Editing a nanobody against a RelE/ParE family toxin

The target was a RelE/ParE family toxin from a type II toxin-antitoxin system of Dysgonomonas. Its binding site combined an N-terminal strand with a neighbouring helical face rich in acidic residues.

Target sequence: MKVVYHRNVAEYLNELVDILYDKEYFGFKEFAYDYVDWIFEQIELSIHRKVKKQAPRHFEKYSQGLSYVVYKRNSNTSWYVFFLKQEDTYLIFYIGNNHNCAQYF

Starting nanobody: QVKLEESGGGLVQAGGSLRLSCAASERSSKLKKQAWFRQAPGAEREFVAVIRYKRGRTYYADSVKGRFTISRDNAKVTVYLQMNNLKREDTAVYFCAVFERITDGGVLAVKMYWGQGTQVTVSS

Computed backbone of the complex, before any changes:
Amino acid sequence: MKVVYHRNVAEYLNELVDILYDKEYFGFKEFAYDYVDWIFEQIELSIHRKVKKQAPRHFEKYSQGLSYVVYKRNSNTSWYVFFLKQEDTYLIFYIGNNHNCAQYF
Amino acid sequence: QVKLEESGGGLVQAGGSLRLSCAASERSSKLKKQAWFRQAPGAEREFVAVIRYKRGRTYYADSVKGRFTISRDNAKVTVYLQMNNLKREDTAVYFCAVFERITDGGVLAVKMYWGQGTQVTVSS
Repeated sequence: MKVVYHRNVAEYLNELVDILYDKEYFGFKEFAYDYVDWIFEQIELSIHRKVKKQAPRHFEKYSQGLSYVVYKRNSNTSWYVFFLKQEDTYLIFYIGNNHNCAQYF
Repeated sequence: QVKLEESGGGLVQAGGSLRLSCAASERSSKLKKQAWFRQAPGAEREFVAVIRYKRGRTYYADSVKGRFTISRDNAKVTVYLQMNNLKREDTAVYFCAVFERITDGGVLAVKMYWGQGTQVTVSS
């Protein structure tokens, strides 16, 4: 199995570390890295066994025929991961949380 | 290619303990994390435990937390799963997995390698 992140997704996840760090207390960079690591782990450890759902039409701007999965972080935050599966490879085209994504479902 | 060799499975009574081992064929500078998964009959393969390479941080599925411990040797070529207070629902084939980071042309990719699995059977 192989997971490939679109350039924009990889860039977003790198930027997310800095965004989370700016919102966190002292020692925070390590916490921000741990949060982003959790996102990577959810995808890499479980995407192959998640029930796939067809992405809403709104997300076709990132690619045609996307599937999605949802990872609950806590009671208020869920992460939506949009991808194509090609053989044994998962191509990740977009990632957003429920505040970015839920209105289109 | 990293090759994984699992050992330590077997038959054990409920409440007993087993220690699984997973030896990698080589040390990898691209190593991101090492994990254990399991698959019970008629079920999907599920996550059990992971250890991150750089900081050695661990994470466990809720069903095994407090009973199972993932660890690795100083050479970081062998990963272990210590399983204590085993229950019938722990009966499964246990798979070792290794995750490598691959960067090709500025694209981030992660490749996972599986072991062949080792059977754990908890009786009574």

Numbering ran sequentially along each chain, without an antibody scheme, and residues not labelled as the target's belong to the nanobody. At the start, CDR3 paired its backbone with target Met1, Val3 and Tyr5, while basic residues in CDR1 and CDR2 faced target Asp34, Asp37, Glu41 and Glu44. All structures and outcomes here were computed predictions about the interface, and none was measured.

The first trial made p.Val110Phe in CDR3, and the modelled interaction got far weaker. Valine had hydrogen-bonded to the backbone of target Val3 and rested against target Glu44. With phenylalanine, no reliable binding arrangement emerged, perhaps because the ring could not fit beside the paired strands. The starting design remained the current lead.

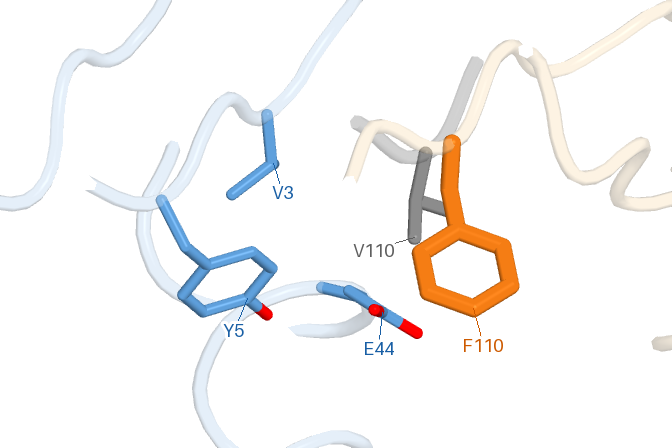
The edit p.Val110Phe, with the old side chain in gray, the new one in orange, and target Val3, Tyr5 and Glu44 in blue. Each close-up shows one of several predicted models, with close polar atoms joined by dashes; the text counts only contacts that most of the models share.

Next, p.Phe99Tyr in CDR3 left predicted binding about the same. Both rings lay against target Glu44 and Leu45, so the added hydroxyl apparently offered little. Phenylalanine stayed.

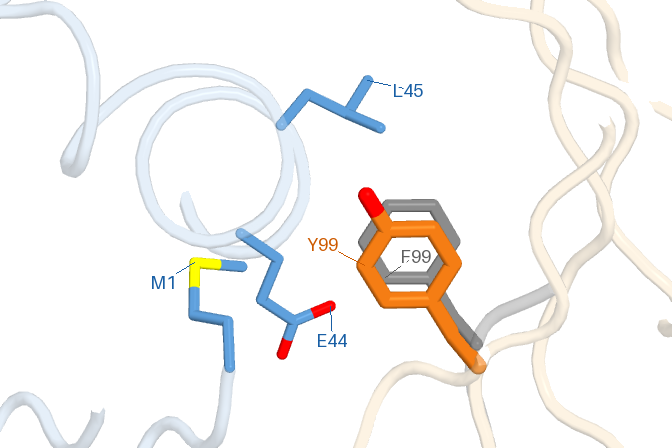
The edit p.Phe99Tyr beside target Met1, Glu44 and Leu45.

With p.Leu108Arg, also in CDR3, the modelled interaction was essentially unchanged. Arginine kept leucine's backbone hydrogen bond to target Tyr5 and its contact with target Tyr5 and Phe40, its long carbon chain plausibly standing in for leucine. Although Arg55 gained a salt bridge to target Glu30, the edit was not kept.

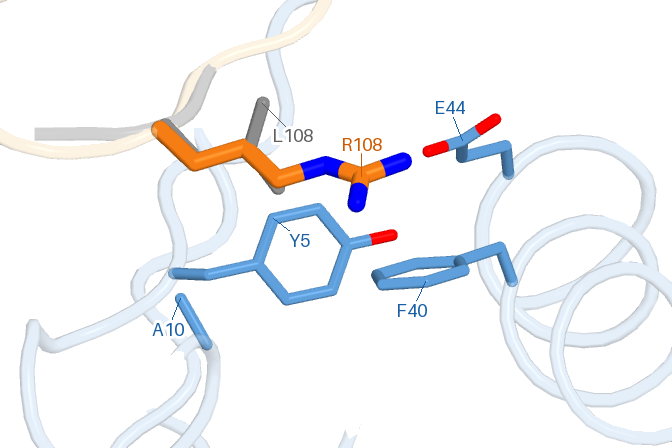
The edit p.Leu108Arg among target Tyr5, Ala10, Phe40 and Glu44.

In CDR2, p.Arg57Asn was predicted to bind about as tightly as the current lead. A salt bridge to target Asp34 dwindled to a glancing contact, while Leu108 picked up contact with target Ala10. That bridge seemed dispensable, possibly because Arg55 also engaged the same aspartate. The current lead stood.

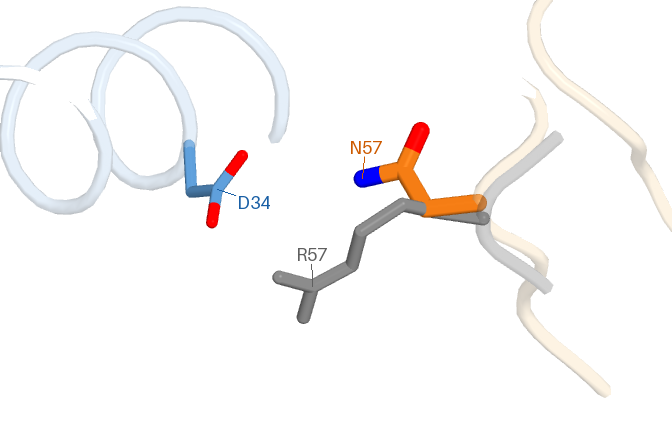
The edit p.Arg57Asn next to target Asp34.

The next trial made p.Arg52Leu in CDR2, and the design was predicted to bind more tightly. Arginine had formed a salt bridge with target Glu41, whereas leucine nestled against target Asp37 and Glu41. Nearby, Arg55 gained packing against target Tyr33, and Arg57 against target Asp34. Acidic side chains have carbon stems that a hydrophobic residue can lean on, and the loop may have settled better in this particular background. This design became the current lead.

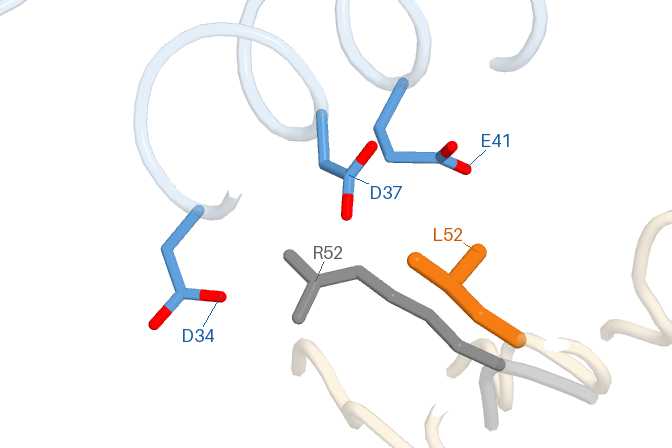
The edit p.Arg52Leu facing target Asp34, Asp37 and Glu41.

Back in CDR3, p.Ala109Val made the modelled interaction stronger. Alanine had touched target Val4, and valine reached target Lys2 as well. Its branched side chain suits a strand and probably covered this surface more fully. The gain came despite lost contacts between Lys33 and target Leu45, Phe99 and target Glu44, and Ile102 and target Lys2. Val109 was carried forward with Leu52.

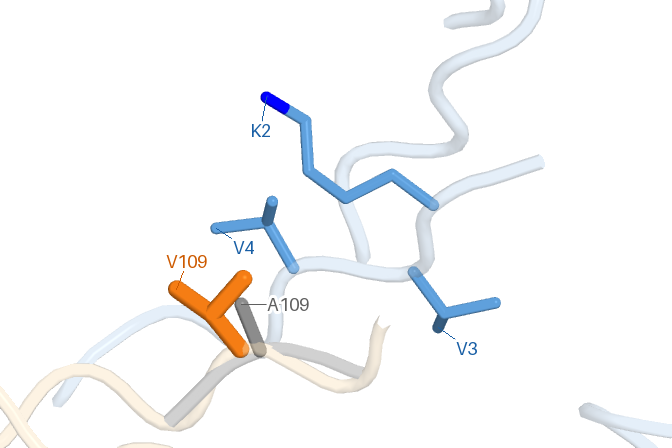
The edit p.Ala109Val alongside target Lys2, Val3 and Val4.

The CDR3 edits p.Val107Met and p.Val110Met came together, and the pair was predicted to bind more weakly. Val107 had only grazed target Val4, Tyr5 and Arg7, while Met107 lay against target Val4 and His6. Met110 preserved the backbone bond to target Val3 and the contact with target Glu44. That glutamate gained packing from Lys33 but lost its salt bridge to Lys32. The longer side chains may have crowded the interface, though neither could be blamed alone. Both were dropped.

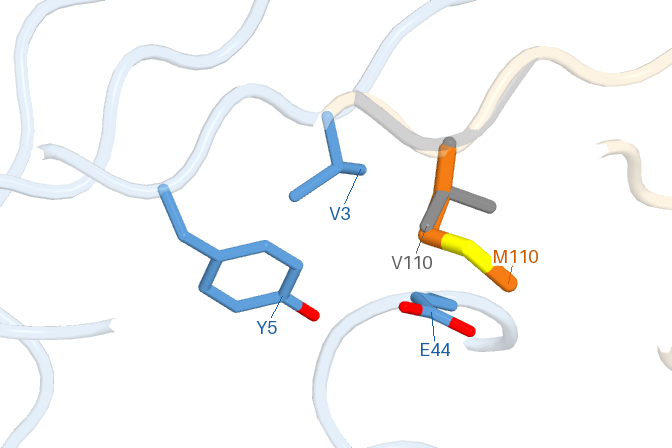
The edit p.Val110Met with target Val3, Tyr5 and Glu44.

Then p.Tyr59Phe in CDR2 made no real difference to predicted binding. Either ring sat against target Glu41, suggesting that the hydroxyl mattered little. Phe99 regained contact with target Glu44, but the current lead kept its tyrosine.

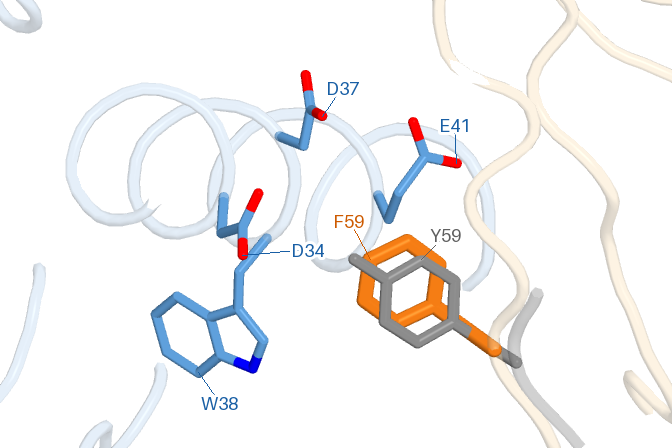
The edit p.Tyr59Phe near target Asp34, Asp37, Trp38 and Glu41.

In CDR1, p.Lys33Asn was predicted to bind far more weakly. Lysine had lain against target Glu41 and formed salt bridges with target Glu41 and Glu44. With asparagine, the nanobody could not be placed with confidence. A short, neutral side chain presumably lacked both the reach and the charge for these glutamates, and the edit was discarded.

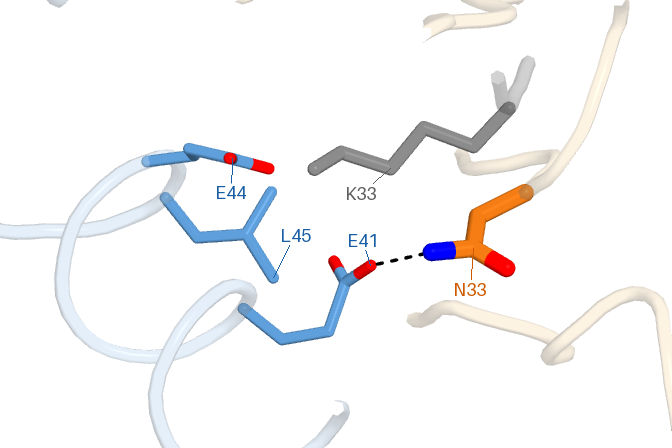
The edit p.Lys33Asn opposite target Glu41, Glu44 and Leu45.

When p.Lys33Arg was combined with p.Leu52Met, the modelled interaction got weaker. Arg33 reproduced lysine's contacts with target Glu41 and Glu44. Met52 still touched target Asp37 but lost leucine's contact with target Glu41, while Phe99 regained target Glu44. Keeping the charge and the hydrophobic character was apparently not enough, although this trial could not separate the edits. Neither was kept.

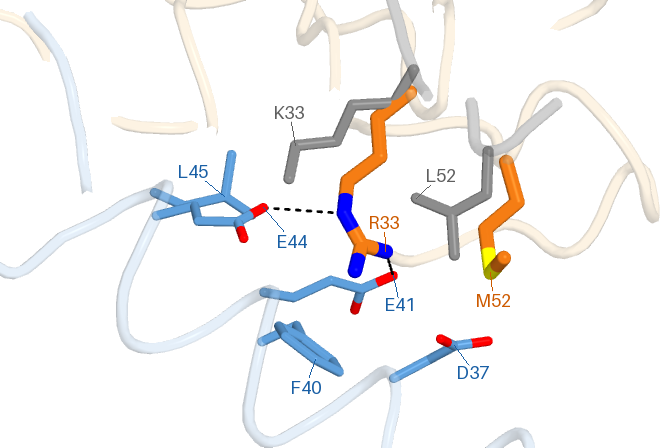
The edits p.Lys33Arg and p.Leu52Met with target Asp37, Phe40, Glu41, Glu44 and Leu45.

Another pair, p.Arg55Gln in CDR2 and p.Leu108Phe in CDR3, made the modelled interaction far weaker. Arg55 had leaned on target Tyr33 and formed a salt bridge with target Asp37. Leu108 had bonded to the backbone of target Tyr5 and fitted against target Tyr5 and Phe40. The variant gave no trustworthy structure of the complex, so lost charge, added bulk or both might have been responsible. The current lead was retained.

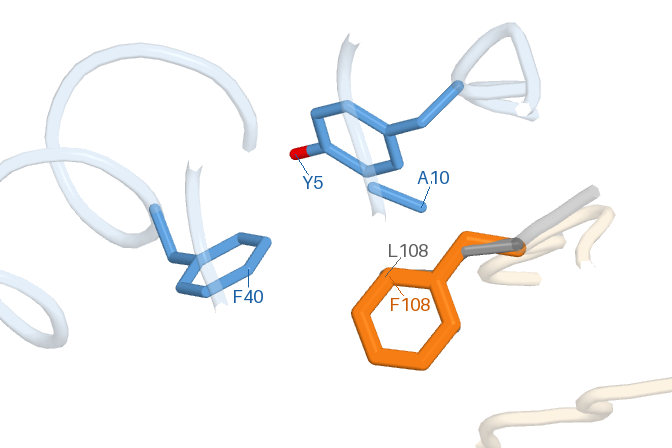
The edit p.Leu108Phe beside target Tyr5, Ala10 and Phe40.

With p.Val107Ala and p.Met112Ile together in CDR3, the nanobody was predicted to bind more tightly. Like valine, Ala107 merely brushed target Val4, Tyr5 and Arg7, now along with target His6. Ile112 kept methionine's backbone hydrogen bond and packing with target Met1. Elsewhere, target Glu44 regained contact with Phe99 and lost its salt bridge to Lys32, and Leu52 lost contact with target Glu41. These shifts did not explain the gain, and neither edit could take sole credit. Both entered the current lead.

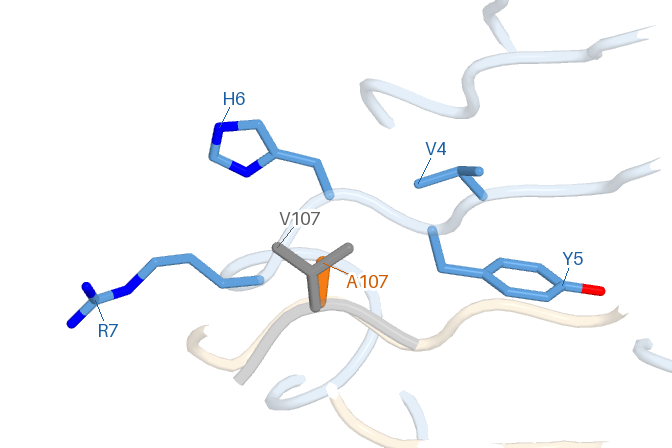
The edit p.Val107Ala near target Val4, Tyr5, His6 and Arg7.

Tried on its own, p.Lys33Arg was predicted to bind more weakly. Arginine still touched target Glu41 and bridged to target Glu44, but lysine's salt bridge with target Glu41 was gone, and Arg57 picked one up instead. Since the earlier arginine variant had kept the bridges and still fallen behind, lysine's slimmer tip may simply have fitted better between the glutamates. Lysine stayed.

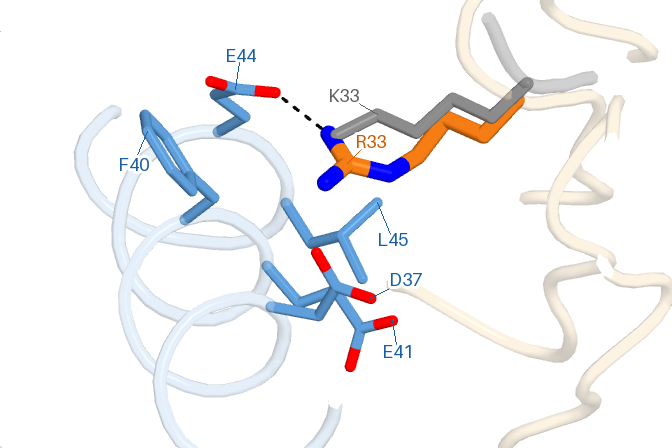
The edit p.Lys33Arg facing target Asp37, Phe40, Glu41, Glu44 and Leu45.

Next came p.Gly106Glu in CDR3, and the modelled interaction got far weaker. Glycine had scarcely met target Arg7 and Ala10. Glutamate packed against target Arg7 and formed a salt bridge with it, and Lys32 recovered its bridge to target Glu44. The added contacts did not account for the result. The loop may have needed glycine's backbone freedom or small size, and the edit was dropped.

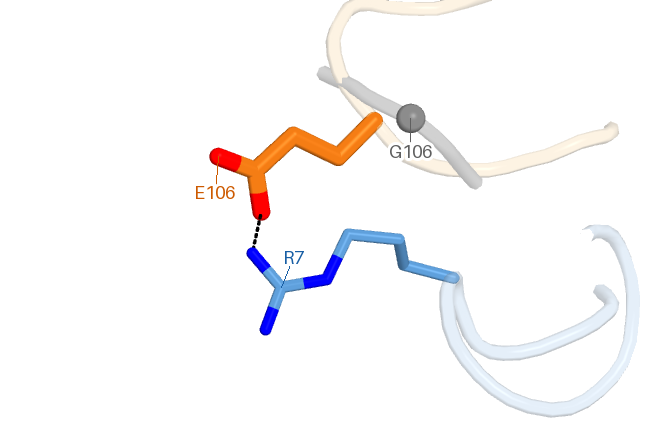
The edit p.Gly106Glu next to target Arg7.

In CDR2, p.Arg57Lys left the modelled interaction much as it was. Lysine held the salt bridge to target Asp34 without arginine's packing against it. As with asparagine earlier, the position appeared tolerant, and arginine remained.

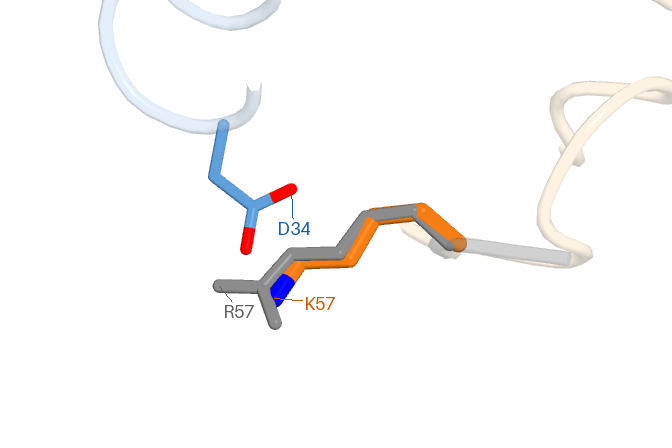
The edit p.Arg57Lys beside target Asp34.

The reversion p.Leu52Arg was predicted to bind about as tightly as the current lead. Leucine by now touched only target Asp37, while arginine packed against and formed salt bridges with target Asp37 and Glu41. Lys33 lost its own bridge to target Glu41, so the basic residues may have been competing for a partner. Leucine was kept, though its earlier advantage seemed to depend on the surrounding sequence.

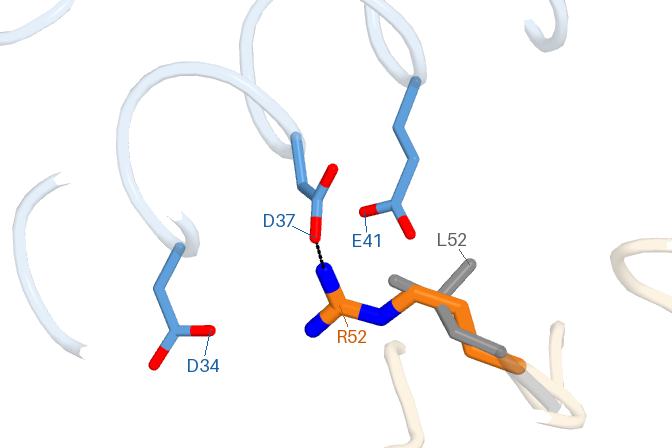
The edit p.Leu52Arg with target Asp34, Asp37 and Glu41.

Combining p.Leu52Arg with p.Arg57Lys left predicted binding roughly level. Arg52 kept leucine's contact with target Asp37 and added salt bridges to target Asp34, Asp37 and Glu41. Lys57 retained the bridge to target Asp34 but not the packing, and Lys33 again lost its bridge to target Glu41. Extra charge pairing apparently brought no net benefit, and neither edit was adopted.

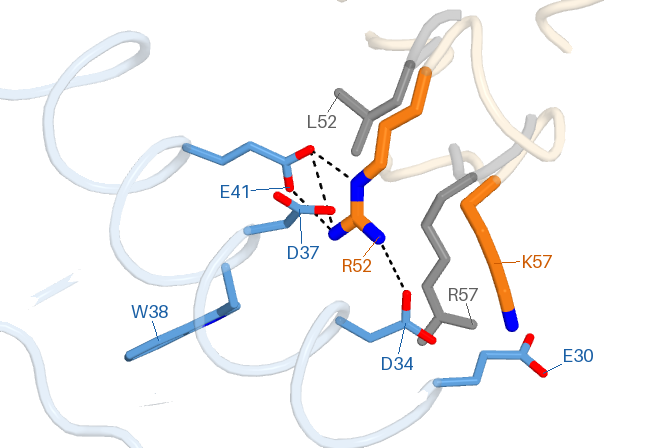
The edits p.Leu52Arg and p.Arg57Lys among target Glu30, Asp34, Asp37, Trp38 and Glu41.

The best design overall carried p.Arg52Leu, p.Val107Ala, p.Ala109Val and p.Met112Ile. It was predicted to bind far more tightly than the starting nanobody, with moderate confidence in its modelled interface.

Final nanobody: QVKLEESGGGLVQAGGSLRLSCAASERSSKLKKQAWFRQAPGAEREFVAVILYKRGRTYYADSVKGRFTISRDNAKVTVYLQMNNLKREDTAVYFCAVFERITDGGALVVKIYWGQGTQVTVSS

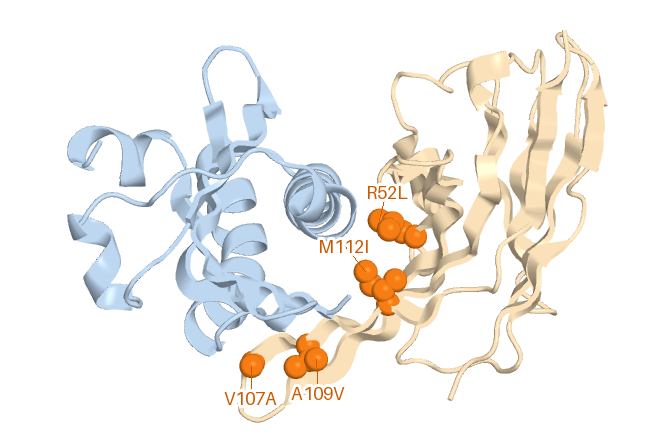
The whole final complex, with the target in pale blue, the nanobody in pale orange and the side chains that differ from the start as orange spheres.

So what did this target want from a binder? Along its N-terminal strand, the predictions favored backbone pairing through nanobody positions 108, 110 and 112, with compact hydrophobic side chains: valine at 109 and 110, and Ala107 with Ile112 as a pair. Position 108 accepted leucine or arginine against target Tyr5 and Phe40. On the acidic helix, they favored lysine specifically at 33, between target Glu41 and Glu44. Arg55 bridged to target Asp34 and Asp37, though it was never edited alone, and Phe37, Phe47, Val50 and Phe99 gave target Leu45 a hydrophobic surround. Leucine at 52 matched or beat arginine, while 57, 59 and 99 tolerated the replacements tried.

The predictions argued against an aromatic ring at 110, asparagine or arginine at 33, and glutamate in place of Gly106. They also disfavored methionines at 107 and 110 together, and Gln55 with Phe108. Even on so charged a site, they favored side chains that fitted over simply adding salt bridges.